Side chains at the interface of a nanobody and a lipocalin-like protein

The target is a lipocalin-like domain-containing protein from a Bacteroidales bacterium.

Target sequence: MNPFTKLIFLCSILAIMASSCDDEPIETDPAKAILGKWILIEMRGMGTIKIKPNGSYIEYLKDGIMRRYDALDKEMKYTIYYFADSTLNVRIAYFEEDGTELWQKYLFKFSDKNSILTTDMSPWADAMFDVFVEKRIE

Starting nanobody, numbered sequentially rather than by an antibody scheme: QVQLVETGGGLVQPGGSLRLSCTASGFTLSNNIVTWYRQAPGKQRELVAVIVTGLGITNYTDSVRGRFTISRDNTKNMVYLQMNSLKPEDTAVYYCNVQSLGSWGQGTQVTVSS

Predicted starting complex, target first:
Amino acid sequence: MNPFTKLIFLCSILAIMASSCDDEPIETDPAKAILGKWILIEMRGMGTIKIKPNGSYIEYLKDGIMRRYDALDKEMKYTIYYFADSTLNVRIAYFEEDGTELWQKYLFKFSDKNSILTTDMSPWADAMFDVFVEKRIE
Amino acid sequence: QVQLVETGGGLVQPGGSLRLSCTASGFTLSNNIVTWYRQAPGKQRELVAVIVTGLGITNYTDSVRGRFTISRDNTKNMVYLQMNSLKPEDTAVYYCNVQSLGSWGQGTQVTVSS
Repeated sequence: MNPFTKLIFLCSILAIMASSCDDEPIETDPAKAILGKWILIEMRGMGTIKIKPNGSYIEYLKDGIMRRYDALDKEMKYTIYYFADSTLNVRIAYFEEDGTELWQKYLFKFSDKNSILTTDMSPWADAMFDVFVEKRIE
Repeated sequence: QVQLVETGGGLVQPGGSLRLSCTASGFTLSNNIVTWYRQAPGKQRELVAVIVTGLGITNYTDSVRGRFTISRDNTKNMVYLQMNSLKPEDTAVYYCNVQSLGSWGQGTQVTVSS
């Protein structure tokens, strides 16, 4: 094994070892980065609404399950989500009579070390509020 | 078949009250953003109130804050706008909008006149 091949091999091992170091890497897989509890802090569209915390939250669970806790009514509601083609997709309705589903599609961006999630449904919806800002709390 | 229906409009004297209802058939309002808007003739539509039904978050435009209350009844799949202390400047057609449908109903007329 010549020295040049040995150096390339060691660099490959070092790259693998660096990924296992206890340095705070930023998760790049959106399906992992989204997991946890978030609060809605802002809606944009026809004006900007800043939202003060009220105990309500949005939680993205593994296996494509999400839920919302409504602190006013003290109710938890579940639905499903998935990522595809650089979009976040959330099921908003299911019609049992014929099995029809309605899905809302969002562009998404993680920022601030994955502590801020911004979603934007404007390419697919003509809505009064189409951009939402969520802040991680867990 | 998803349908949005606004009801509860009418003619009322200044200082009176009305309760508007927004009902969705074939679609649940409990995981949505529901917005009341109003439009008077010759004016741009104006946000009145919003409820984020899955999170219990409400907000209002300044001109109605303290007089109007948006609320929901998940057992009846309805969102309400309680309008108290009505003024002539509240005269408009009121629309509910369900964010995920991206559509508007026909509206309900509110007229405040002595």

Every structure and binding outcome here is a computed prediction, not a measurement.

The first mutant changes the binder from F to L at position 27 in CDR1 and from G to D at position 56 in CDR2. Its predicted grip on the target loosens sharply, so the starting design remains the parent, meaning the best design so far. In the parent, F27 rests on target A93, and the G56 backbone hydrogen-bonds to target N54 and D70. The mutant cannot be placed reliably on the target. An aspartate beside D70 may be repelled, but the lost aromatic ring could also matter.

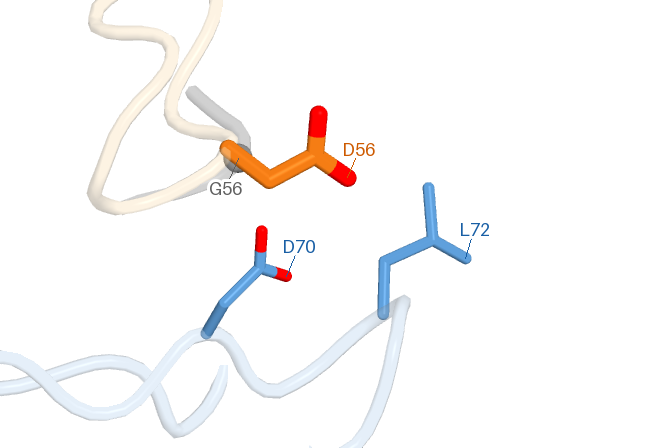
G to D at position 56 near target D70 and L72, with the old side chain in gray, the new one in orange and target residues in blue. Only one of the repeated predictions is pictured each time, with dashes for its possible hydrogen bonds; the text counts only contacts that most of the models share.

Next come S to N at position 100 and G to K at position 102, both in CDR3. One would expect this mutant to bind more weakly than the parent, which is kept. N100 still touches target I92 and adds a hydrogen bond to Q104, while K102 lies against target D126, which glycine only grazed. Elsewhere, binder G56 loses its backbone bond to target D70. The local contacts look helpful and do not readily explain the decline.

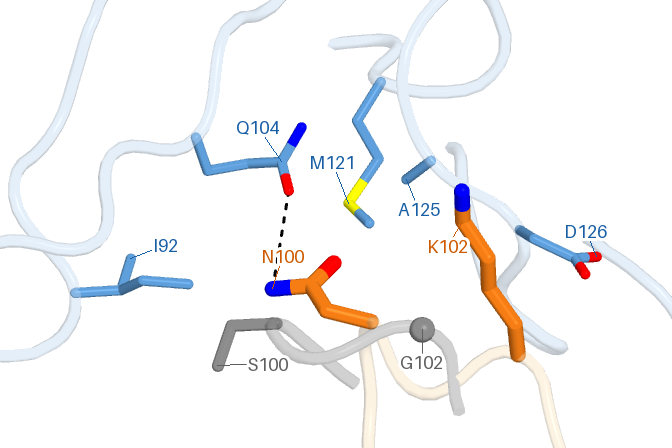
S to N at position 100 and G to K at position 102, with target I92, Q104 and D126.

In CDR2, G to S at position 54 is paired with T to I at position 58. The predicted effect on binding is favorable, and this mutant becomes the parent. S54 settles against target R68, which glycine only brushed, and I58 lightly touches target L72 where threonine had no steady partner. Binder N97 gains contact with target M128, although binder L55 and G56 give up some backbone hydrogen bonds. Serine may fill a small gap beside R68, but neither substitution is tested alone.

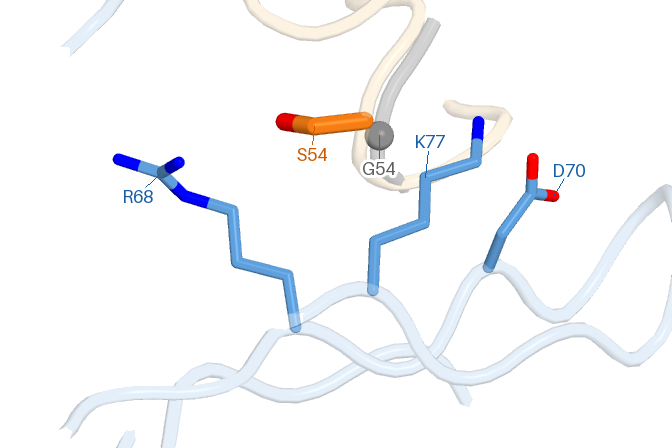
G to S at position 54, with target R68, D70 and K77.

Combining T to Q at position 28 in CDR1 with L to V at position 55 in CDR2 yields a binder predicted to grip far less firmly, and the parent stays. T28 has no lasting contact. L55, however, nestles among target L40, S56, I58 and R68, and its backbone bonds to that of target A71. No dependable model of the mutant complex emerges. Valine is shorter and branches closer to the backbone, so it plausibly fails to fill the space that leucine occupies.

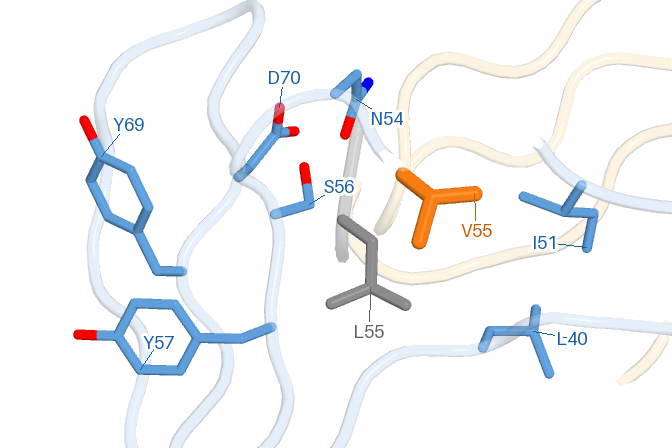
L to V at position 55, with target L40, N54, S56 and Y57.

Relative to the parent, G to T at position 26 in CDR1 together with T to L at position 53 in CDR2 seems to leave predicted complex formation about the same. Neither is carried forward. T26 loses glycine's faint contact with target F95. L53 only skims target D70 and K77, whereas T53 made a backbone hydrogen bond to K77. That bond therefore appears dispensable, at least in this setting.

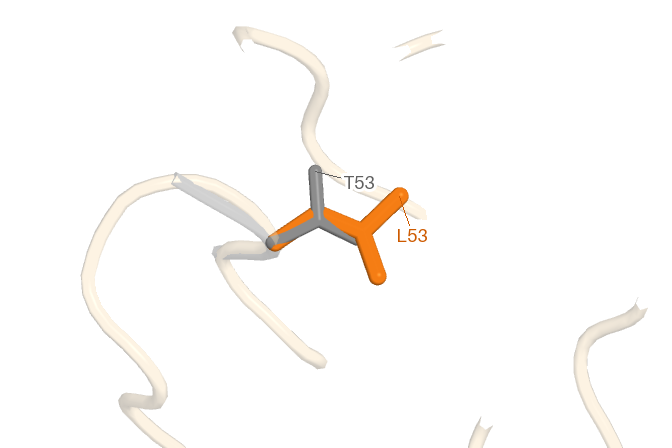
T to L at position 53, with no target residue close enough to be drawn.

With T to E at position 35 in CDR1 and L to N at position 55 in CDR2, predicted affinity falls far below the parent's, and both are discarded. T35 sits at the edge of target F129, and L55 fills the site lined by target L40 and I58. The mutant's binding position is too uncertain to assign contacts. A charge beside an aromatic ring and an amide in a largely nonpolar site could each be costly, since both would shed water without an obvious polar partner.

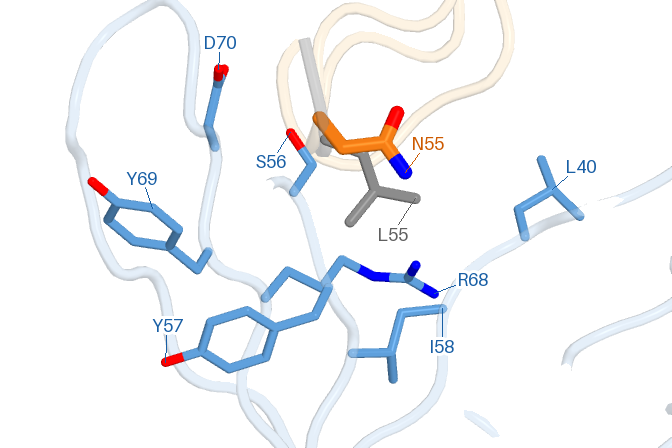
L to N at position 55, with target L40, S56, I58 and R68.

Now take G to W at position 26 in CDR1 and Q to N at position 99 in CDR3. The modelled grip tightens, making this mutant the new parent. W26, despite its size, only grazes target F95, as glycine did. Q99 lay against target A127 and F129 and hydrogen-bonded to the F129 backbone. N99, one methylene shorter, stays against F129 and bonds to the backbones of both M128 and F129. A better-placed amide is the likelier explanation, though a contribution from tryptophan cannot be excluded.

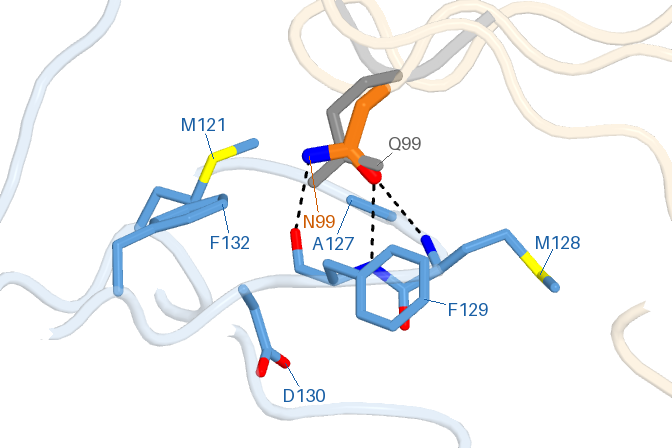
Q to N at position 99, with target A127, M128 and F129.

Another mutant carries I to L at position 57 in CDR2 and N to D at position 99 in CDR3. One would expect it to bind much more weakly than the parent, which stands. L57 keeps isoleucine's contacts with target L40 and I51 and adds target N54. D99 loses the bonds to the target backbone and only brushes M121, A127 and F129. Binder S30 also loses its backbone bond to target K77. Aspartate has asparagine's shape, but its charged side chain cannot donate a hydrogen bond, which probably suits this loop poorly.

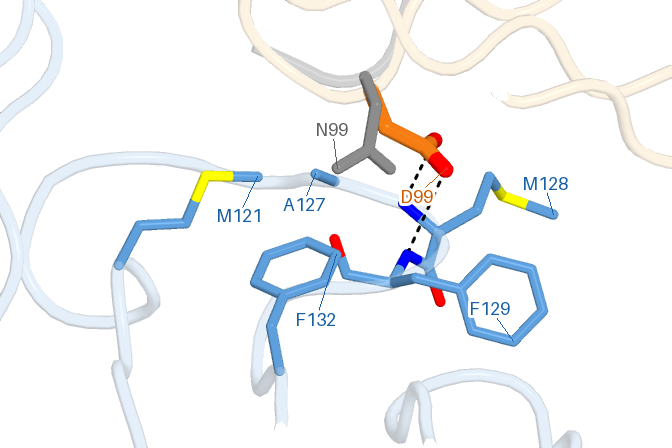
N to D at position 99, with target M121, A127, M128 and F129.

The joint effect of T to D at position 53 and N to Y at position 99 on predicted binding is strongly detrimental, and the parent is unchanged. D53 only skirts target D70 and K77, and neither it nor binder S30 retains a backbone bond to K77. Y99 reaches target M121 and F132 and hydrogen-bonds to Y106, but abandons the M128 and F129 backbone. Since the bond from position 53 was lost harmlessly before, suspicion falls on tyrosine, although placing an acid near D70 may also hurt.

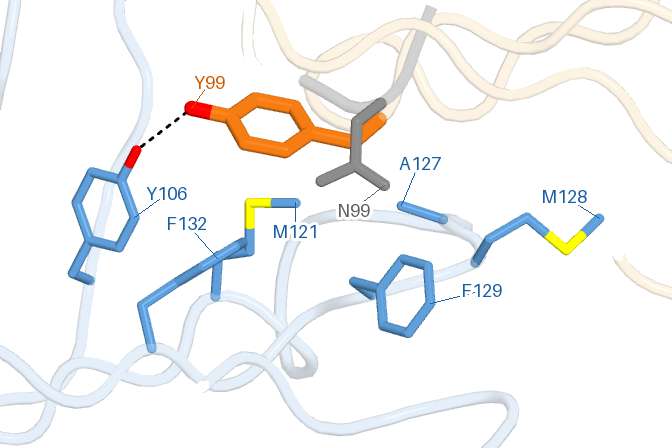
N to Y at position 99, with target Y106, M121, F129 and F132.

Substituting I to L at position 33 in CDR1 and L to V at position 55 yields a binder expected to hold the target far less firmly than the parent, so it is set aside. Residue 33 shifts from target F132 to M43. V55 touches target S56 and makes backbone bonds to target N54 and S56, but loses leucine's contacts with L40, I58, R68 and A71. Binder S30 and T53 release target K77, while binder N74 gains a bond to target D73. Both mutants containing V55 fare badly, suggesting that leucine's reach matters.

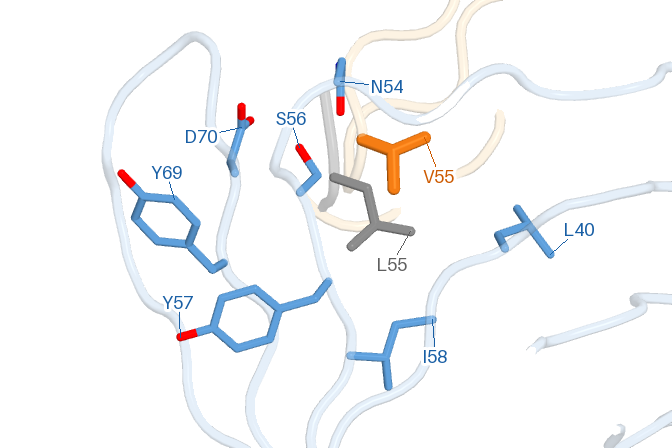
L to V at position 55, with target L40, N54, S56 and I58.

Relative to the parent, I to F at position 33 with S to N at position 54 seems to strongly disfavor complex formation in the model. Neither is kept. F33 retains target F132 and adds M43, the binder's N54 leans on target R68 as serine did, and binder L55 gains a backbone bond to target S56. These contacts do not account for the loss. Crowding by the larger side chains is one possibility.

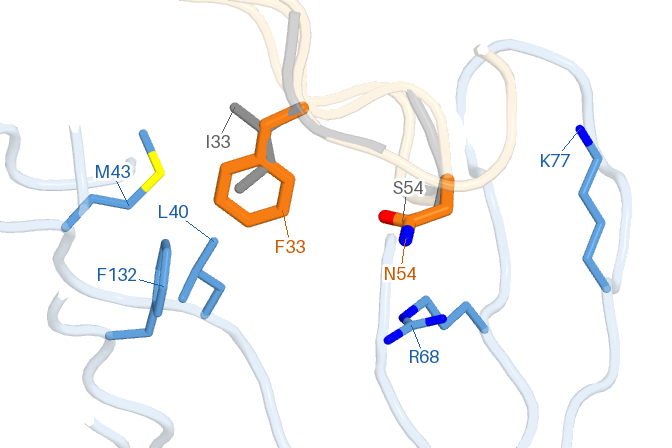
I to F at position 33 and S to N at position 54, with target M43, R68 and F132.

For T to M at position 35 and T to Y at position 53, computed affinity is greatly decreased, and the parent is retained. T35 contacts target M128 in this parent, and M35 extends that contact to F129. Y53 loses the backbone bond to target K77 and finds no stable partner. Elsewhere, binder R45 leaves target M46 and binder N97 leaves target M128. The added bulk may shift the nanobody, though either substitution could be responsible.

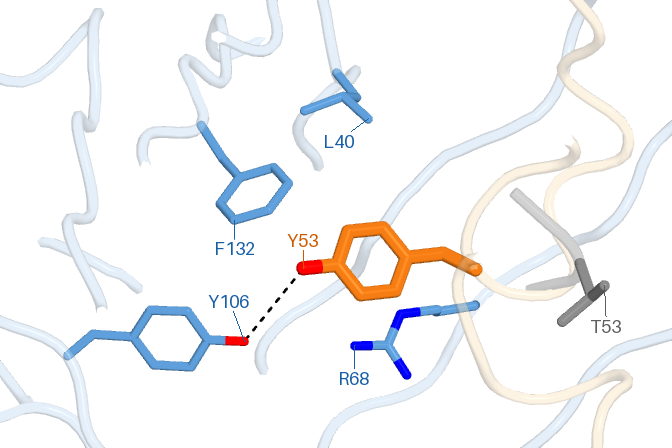
T to Y at position 53, with the old binder laid onto the new pose and target L40, R68, Y106 and F132 drawn.

Consider F to W at position 27 in CDR1 and L to V at position 101 in CDR3. The predicted grip neither tightens nor loosens appreciably, so the parent stays. W27 keeps target A93 and F95 and reaches L102, while V101 gives up slight contacts with target I92 and L102. Binder N99 picks up target A127, and binder S30 loses its bond to target K77. Position 27 seems to have room for a larger ring, and the S30 bond seems not to be essential.

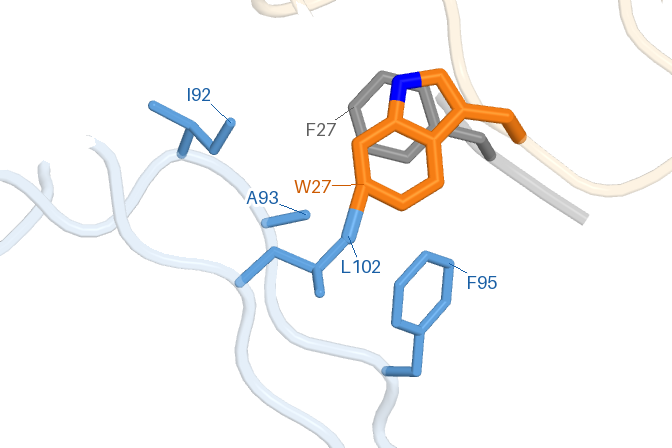
F to W at position 27, with target I92, A93, F95 and L102.

Given S to K at position 30 in CDR1 and I to F at position 57 in CDR2, one would expect far weaker binding than the parent's, and the pair is dropped. In the parent, S30 makes a backbone bond to target K77 and I57 fits against target L40 and I51. The mutant gives no trustworthy arrangement to compare. Lysine might repel K77, or the rigid phenyl ring might not fit where isoleucine does.

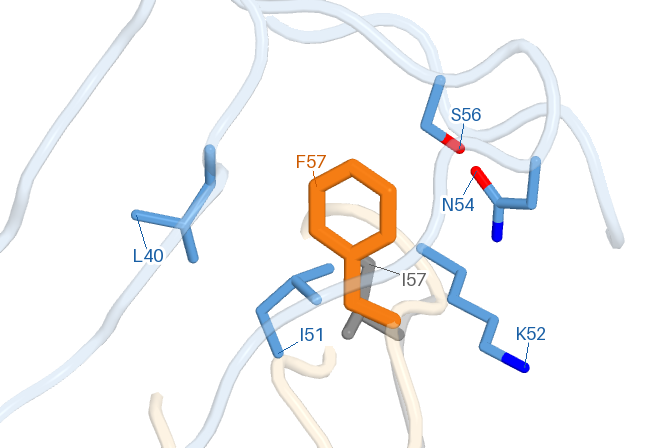
I to F at position 57, with target L40, I51 and N54.

The effect of S to W at position 54 in CDR2 and N to Y at position 97 in CDR3 on predicted binding is detrimental, and the parent holds. W54 keeps the contact with target R68, while Y97 stays on target M128 and bonds to the D126 backbone. Binder N31 gains contacts with target I92, and binder L55 a bond to target S56. However, binder F27, S30 and R45 lose target A93, K77 and M46, respectively. The large rings may be accommodated by a shift that costs more than it gains.

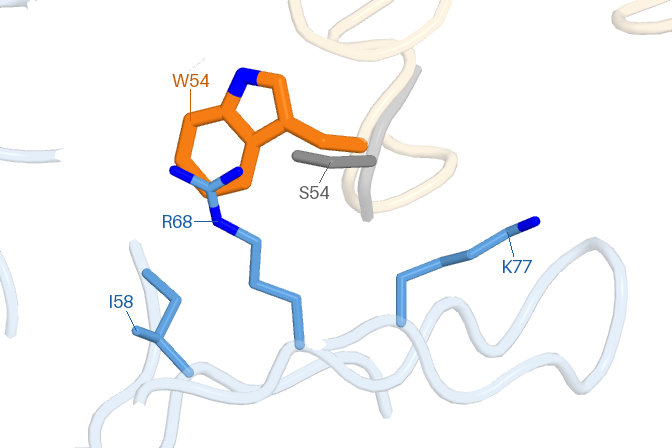
S to W at position 54, with target I58, R68 and K77.

The best design overall carries G to W at position 26, G to S at position 54, T to I at position 58 and Q to N at position 99. It is predicted to bind far better than the starting nanobody, and its interface is modelled with confidence.

Final sequence: QVQLVETGGGLVQPGGSLRLSCTASWFTLSNNIVTWYRQAPGKQRELVAVIVTSLGIINYTDSVRGRFTISRDNTKNMVYLQMNSLKPEDTAVYYCNVNSLGSWGQGTQVTVSS

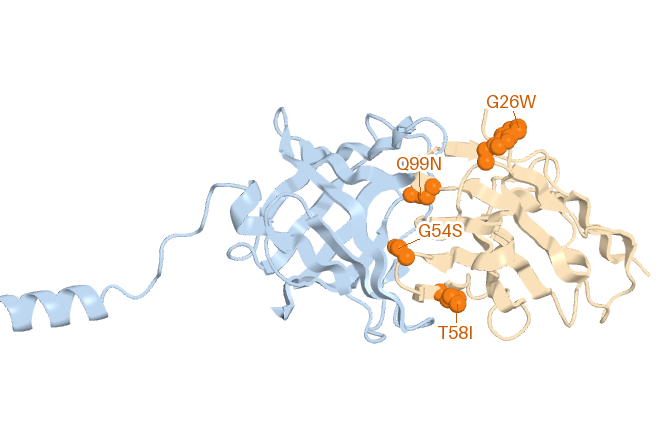
The final complex, with the target in pale blue, the binder in pale orange and the side chains that differ from the start as orange spheres.

For this target, the predictions favor closely fitted aliphatic side chains in CDR2: leucine at binder position 55 against target L40, S56, I58 and R68, and isoleucine at 57 against target L40 and I51. In CDR3 they favor a short, neutral amide at 99 that bonds to the backbone of target M128 and F129. The best design also has serine at 54 beside target R68, isoleucine at 33 on target F132, and an aromatic ring at 27 over target A93 and F95. Binder Y37, L47, V50 and V52 cover the nonpolar surface around target M43, M128 and F129, and binder R72 forms salt bridges with target D70 and D73, although no mutant tests these positions.

The predictions disfavor mutants with a shorter or polar residue at 55, an acid at 35, 56 or 99, or an aromatic ring at 33, 53, 54, 57, 97 or 99. Because the substitutions come in pairs, each preference is an inference, best supported at 55 and 99. Overall, the models favor preserving the fit at those two positions over adding contacts through bulk.